Student: The target is the alpha-D-phosphohexomutase C-terminal domain-containing protein from Candidatus Aminicenantes bacterium.

Target sequence: MVAVAFVLDLLSCRQERLSDVVQRFPPLVFKKIKVPILPEKMYRLMSRLEKELAAKNPDVTDGLTITQPKLWFNIRPSSTEFILRIFIEGEEEQAVEQVSRELEELISQ

Starting nanobody, numbered sequentially along the chain: QVQLVESGGALVQPGGSLRLSCAASGFDLSYYTLRWYRQAPGKEREWVAGMKGLTGSTSYEDSVKGRFTISRDDARNTVYLQMNSLKPEDTAVYYCNVEGQGDYWGQGTQVTVSS

The two are predicted to dock like this:
């Protein structure tokens, strides 16, 4: 893999430890959730979620996406799989878990 | 280090107003459900108001509905409780709480409503 060889060259040339290079990229917490949903309920649920989350100014180009400084998430329906796919990524594990719980609660209403 | 600090409690006359603050440090409160509780002398701690992190939806205990308003300022990482039309029965130590942060509590701020 070219990326591995490039990283090894950087460490060699700069006399850097691998731990120093890894710390340039802050760790992110990622979570995937699949929520079963009947196809006939999908449109109504996505419309309700857009309204409930309106204060966060969701981007509806690809399902429903909310981007905040330290956390983003996306909700995408899959009619062929009968699920909502939820992706959450953030800098703080506790924030990712809290958003996950609030989304699941909101969806189950 | 996660910390919640309440402030703004005071002695006020019936019908007066106060704004309580709860400053958070060590985390970004904008993703969390925020709550205010109060505890009067000799009574159990009771829930007063809440605000959902994602939706911003607010809820209130019946006796304070229409008089109290929960809000937050994300830039200051602070949650507020605006208390209007205060009554002697509102006398209590007021606490803020953040759900999902190990059930963190502040030390409380005393509100006393008396003539």
């Amino acid at each position: 893999m070219v990326a591995v060889a490039f990283v090894l060259d950087l460490l060699s040339c700069r006399q850097e430890r691998l731990s120093d290079v890894v710390q340039r990229f802050p760790p992110l917490v990622f979570k995937k959730i699949k929520v079963p949903i009947l196809p006939e309920k999908m449109y109504r649920l996505m419309s309700r979620l857009e309204k409930e989350l309106a204060a966060k100014n969701p981007d509806v180009t690809d399902g429903l996406t909310i981007t905040q400084p330290k956390l983003w998430f996306n909700i995408r329906p899959s009619s062929t799989e009968f699920i909502l796919r939820i992706f959450i990524e953030g800098e703080e594990e506790q924030a990712v878990e809290q958003v996950s719980r609030e989304l699941e609660e909101l969806i189950s209403q | 280090q996660v910390q919640l600090v309440e402030s703004g409690g005071a002695l006020v006359q019936p019908g007066g107003s106060l704004r309580l603050s709860c400053a958070a440090s060590g985390f970004d409160l904008s993703y969390y459900t925020l709550r205010w509780y109060r505890q009067a002398p000799g009574k159990e701690r009771e829930w007063v108001a809440g605000m959902k992190g994602l939706t911003g939806s607010t809820s209130y205990e019946d006796s304070v509905k229409g008089r109290f308003t929960i809000s937050r300022d994300d830039a200051r990482n602070t949650v507020y409780l605006q208390m209007n039309s205060l009554k002697p029965e509102d006398t209590a130590v007021y606490y803020c709480n953040v759900e999902g942060q190990g059930d963190y509590w502040g030390q409380g701020t005393q509100v006393t409503v008396s003539s």

Tutor: Every structure and binding outcome here is a computational prediction, not a measurement.

Student: Is the G53Y design a better binder than the starting nanobody?

Tutor: Yes, it is predicted to bind better and becomes the current lead. Glycine offers only a backbone hydrogen bond to target E102. Tyrosine keeps that, packs against target K56, Q68 and V99, and hydrogen-bonds to Q68, while its backbone bonds to K56. It probably fills space that glycine leaves empty.

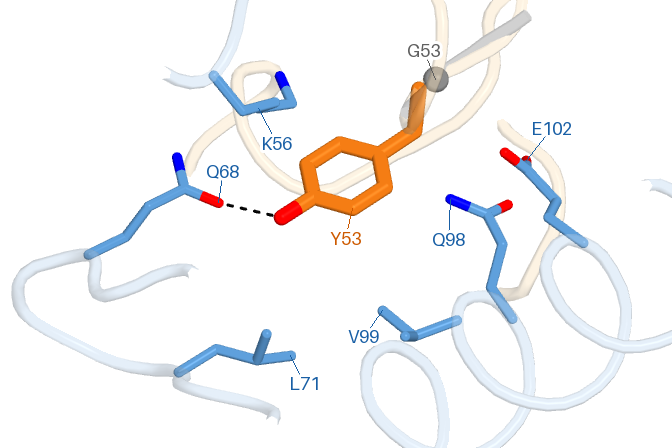
G53Y near target K56, Q68, V99 and E102, with the old residue gray, the new one orange and the target blue. These views use one predicted model apiece and draw its polar contacts as dashes; the text goes by what most predictions agree on, which may be fewer bonds.

Student: Does T55I make it a weaker binder?

Tutor: Yes, predicted binding is weaker, so threonine stays. Both side chains rest against target E52 and L106, and the contacts don't explain the loss.

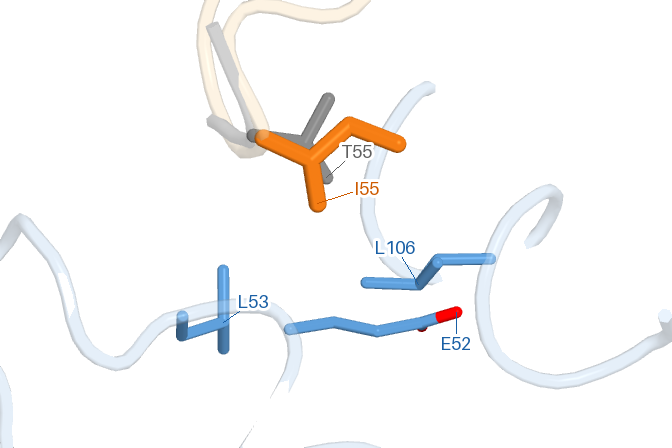
T55I beside target E52, L53 and L106.

Student: Does Y53F leave binding intact?

Tutor: No, it impairs modelled binding. Phenylalanine still meets target K56 and V99 but loses both the packing and the hydrogen bond with Q68. Tyrosine's hydroxyl seems to secure the ring against that polar side chain.

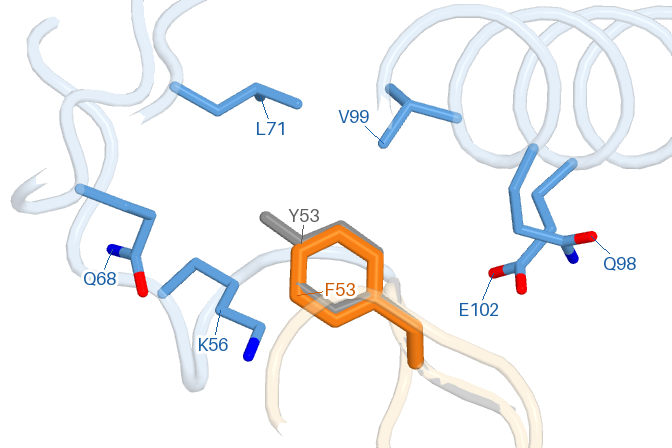
Y53F among target K56, Q68 and V99.

Student: Does G100A+Y104S disrupt association with the target?

Tutor: No, predicted association is greatly promoted, and both mutations join the current lead. Glycine only grazes target Q94, Q98 and R101, whereas alanine's methyl group settles against Q94 and Q98. Binder position 104 makes no lasting contact before or after. That points toward alanine, but the pair does not isolate its contribution.

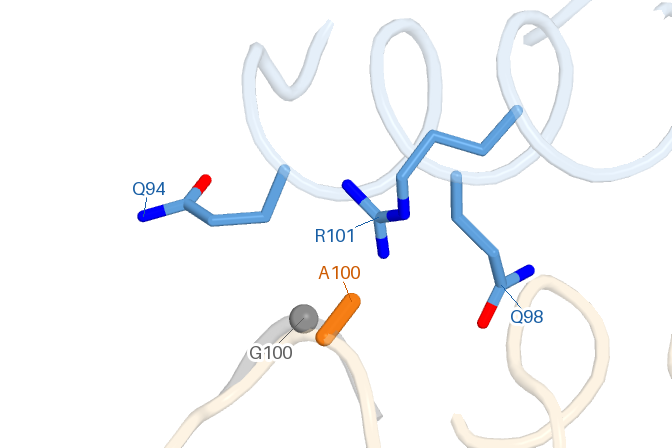
G100A beside target Q94, Q98 and R101.

Student: Should L54H be considered a gain-of-binding mutation?

Tutor: No, it loses heavily in predicted binding. Leucine nestles against target L53, F73, E102 and L103, while the histidine design has no reliable pose. A polar ring probably suits this largely hydrophobic patch poorly.

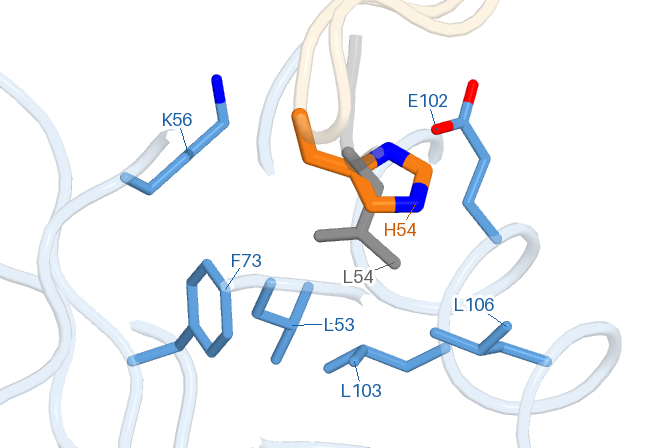
L54H laid onto the earlier design's pose, near target L53, F73, E102 and L103.

Student: Is Y31Q affinity-enhancing, affinity-reducing or affinity-neutral?

Tutor: Strongly affinity-reducing, by prediction. Tyrosine lies against target Q68, K70 and L71 and hydrogen-bonds to the K70 backbone. Of these contacts, glutamine keeps only the K70 packing, and binder Y53 also loses its bond to target Q68. A flexible amide apparently cannot replace the broad ring.

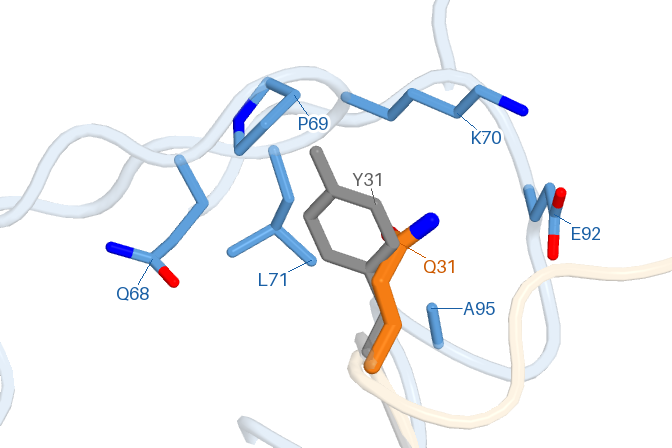
Y31Q near target Q68, K70 and L71.

Student: Does the T33K design bind better than the current lead?

Tutor: No, it is predicted to be a poorer binder. Threonine hydrogen-bonds to target E102 and, through its backbone, to Q98. Lysine loses both bonds and simply leans on E102, forming no salt bridge despite the opposite charges. The short hydroxyl side chain seems better placed.

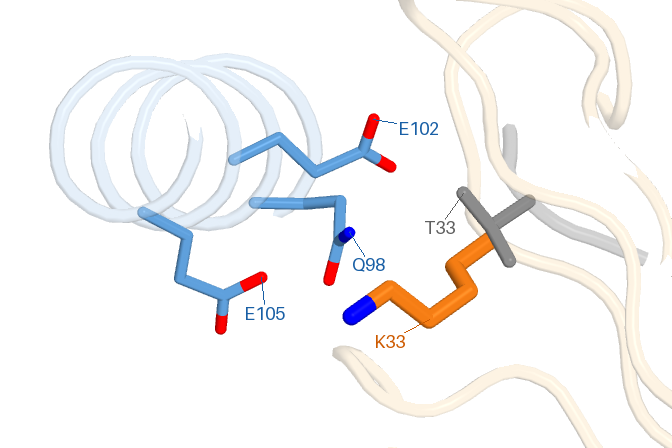
T33K beside target Q98, E102 and E105.

Student: Does A100G+Q101D weaken binding?

Tutor: Yes, computed binding is weaker. Glycine gives up alanine's packing against target Q94 and Q98, and aspartate loses glutamine's faint contact with target E92 and Q94. The missing methyl or an acid near E92 could be responsible, but the effects cannot be separated.

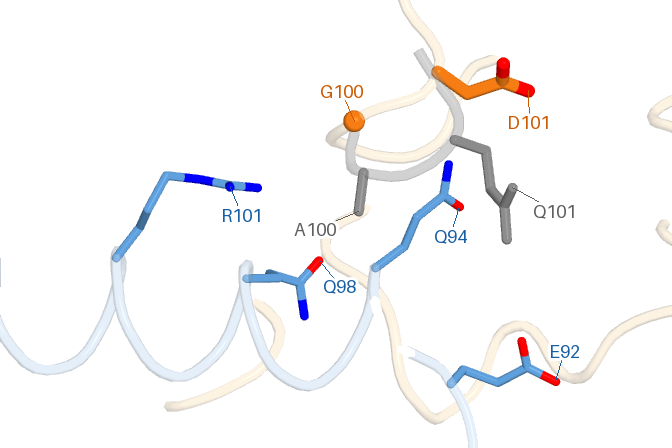
A100G+Q101D near target E92, Q94 and Q98.

Student: Is binding preserved with Y31Q+A100S?

Tutor: No, predicted binding is severely impaired. Glutamine loses tyrosine's contacts with target Q68, K70 and L71. Serine stays against target Q94 and bonds to its backbone, but drops the Q98 packing. Y31Q alone already does great harm, so serine's effect is unclear.

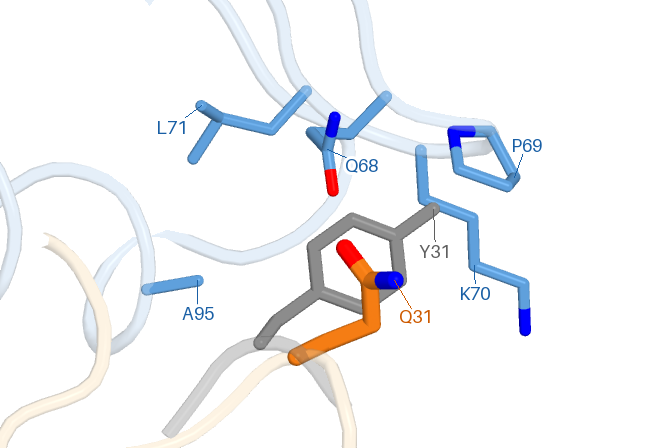
Y31Q beside target Q68, K70, L71 and A95.

Student: Does Q101L disrupt association?

Tutor: No, modelled association is promoted, and the mutation enters the current lead. Glutamine only brushes target E92 and Q94, while leucine packs against Q94, plausibly along the nonpolar part of its side chain. Binder Y53 also gains contact with target L71.

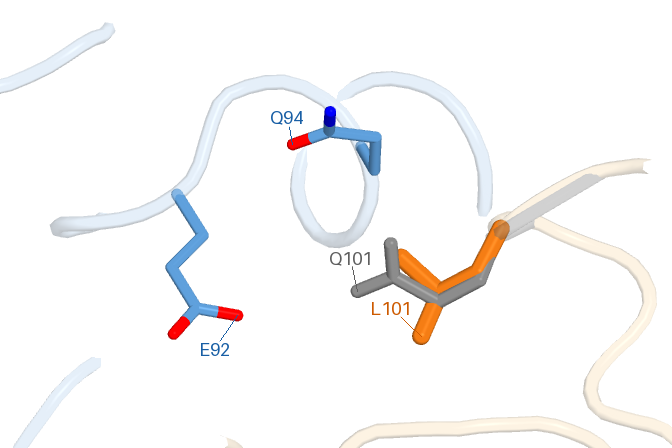
Q101L near target E92 and Q94.

Student: Does Y32I count as a gain of binding?

Tutor: No, a large loss is predicted. Tyrosine hydrogen-bonds to target E92 and covers Q94 and A95, whereas isoleucine touches Q98 instead. Binder Y53 and A100 lose some packing too. The shorter, branched side chain lacks tyrosine's reach and hydroxyl, which may unsettle the wider interface.

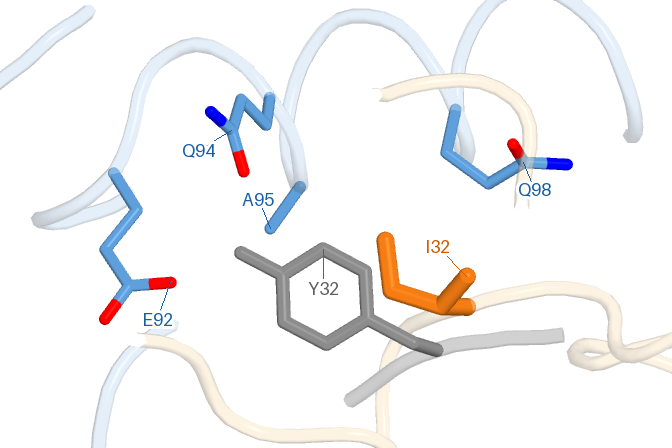
Y32I among target E92, Q94, A95 and Q98.

Student: How would you categorise the effect of Y53L on affinity?

Tutor: It is predicted to reduce affinity sharply. No trustworthy pose emerges, so leucine's contacts are unknown. Presumably hydrophobicity alone cannot replace tyrosine's flat ring against target K56, L71 and V99, or its bond to Q68.

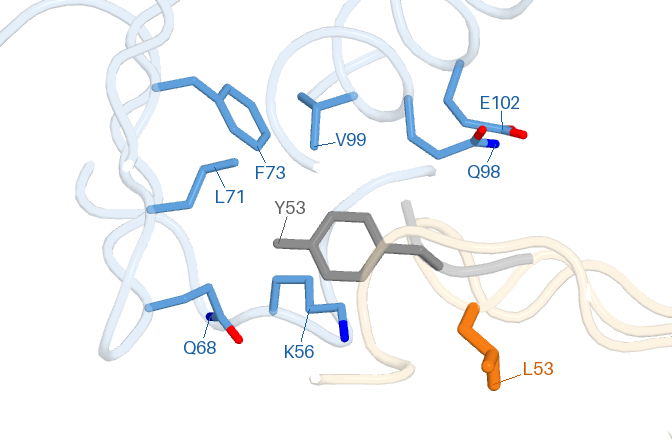
Y53L near target K56, Q68, L71 and V99.

Student: Is the T55V design a better binder than the current lead?

Tutor: No, it is a poorer one in the predictions. Valine keeps contact with target L106 but loses E52, and binder Y53 loses packing with target Q68 and L71. Valine nearly matches threonine's shape, and isoleucine also falls short, so the hydroxyl probably matters here.

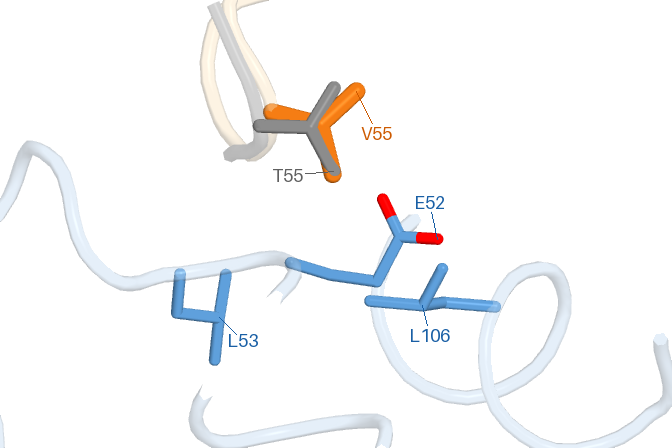
T55V beside target E52, L53 and L106.

Student: Does L101Y make binding weaker?

Tutor: Not weaker, just about equivalent as modelled, so leucine stays. Either side chain lies against target Q94, though with tyrosine, binder A100 loses its packing with target Q98. The larger ring seems to bring no net benefit.

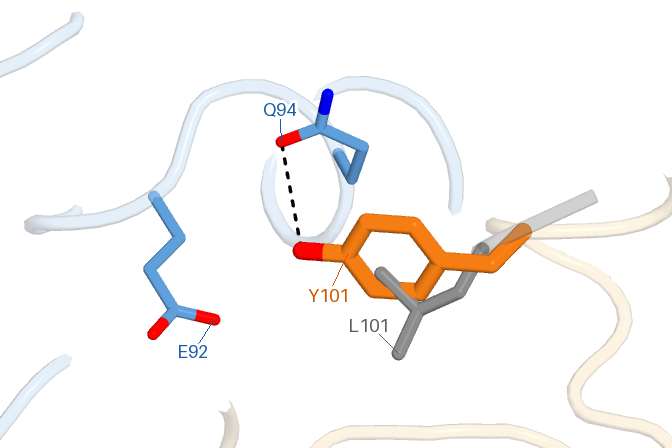
L101Y near target E92 and Q94.

Student: Does T33Y+Y53R leave binding intact?

Tutor: No, it badly impairs predicted binding, and the design cannot be placed with confidence. It removes both the threonine that bonds to target E102 and the tyrosine that bonds to target Q68. Crowding at binder position 33 or arginine's charge near target K56 might contribute, but neither mutation can be singled out.

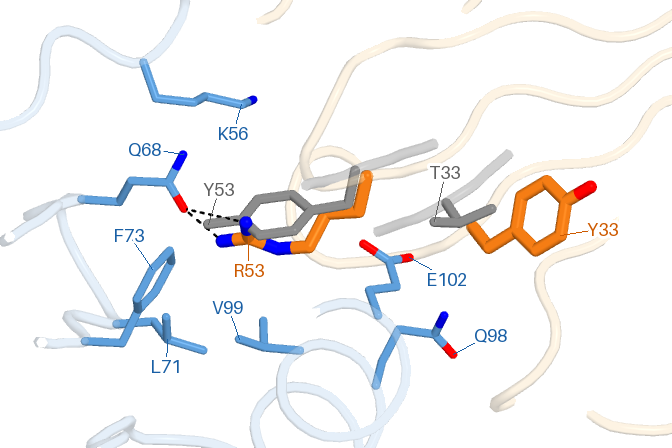
T33Y+Y53R near target K56, Q68, Q98 and E102.

Student: Does Y53Q disrupt association?

Tutor: Yes, computed association is greatly disrupted. Glutamine makes backbone hydrogen bonds to target K56 and E102, but all of tyrosine's packing and its bond to Q68 disappear. Polarity without the ring appears insufficient.

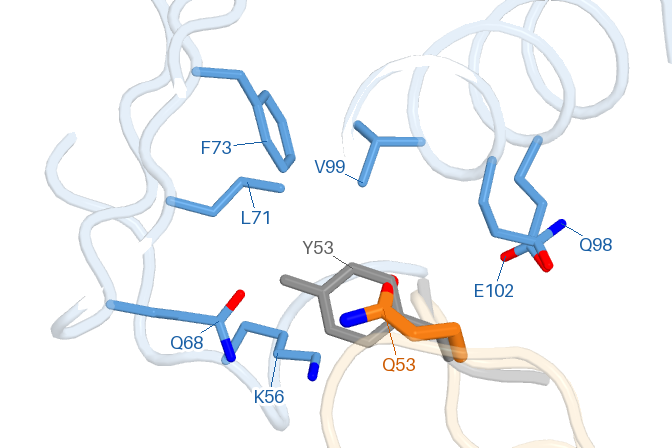
Y53Q among target K56, Q68, V99 and E102.

Student: Which design is best overall?

Tutor: The one carrying G53Y+G100A+Q101L+Y104S. It is predicted to bind far better than the starting nanobody, with a confidently modelled interface.

Its sequence: QVQLVESGGALVQPGGSLRLSCAASGFDLSYYTLRWYRQAPGKEREWVAGMKYLTGSTSYEDSVKGRFTISRDDARNTVYLQMNSLKPEDTAVYYCNVEALGDSWGQGTQVTVSS

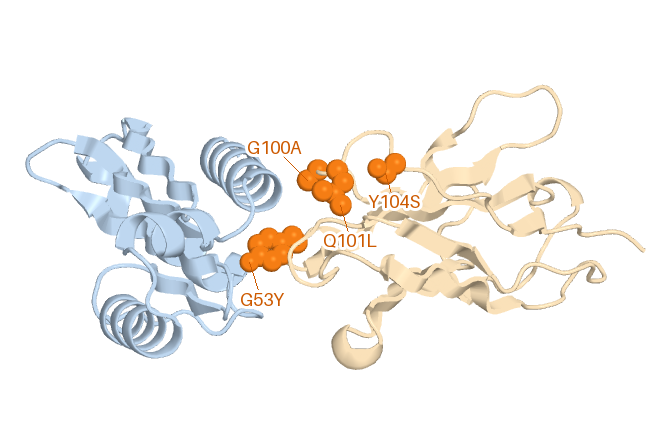
The whole final complex, with the target pale blue, the binder pale orange and the side chains that differ from the start as orange spheres.

Student: What does this target want from a binder?

Tutor: The predictions favor tyrosines that combine packing with hydrogen bonding: binder Y31 against target Q68, K70 and L71, binder Y32 against target E92, Q94 and A95, and binder Y53 against target K56, Q68, L71 and V99. They also favor leucine at binder position 54, on the hydrophobic patch around target F73, and small, polar threonines at 33 and 55, facing target E102 and E52 respectively. Binder K52 forms a salt bridge with target E105, though no mutation tests it.

Near target Q94, the best designs have alanine at binder position 100 and leucine or tyrosine at 101. The predictions argue against replacing the tyrosines at binder positions 31, 32 and 53, putting histidine at 54 or lysine at 33, and trading the threonine at 55 for valine or isoleucine.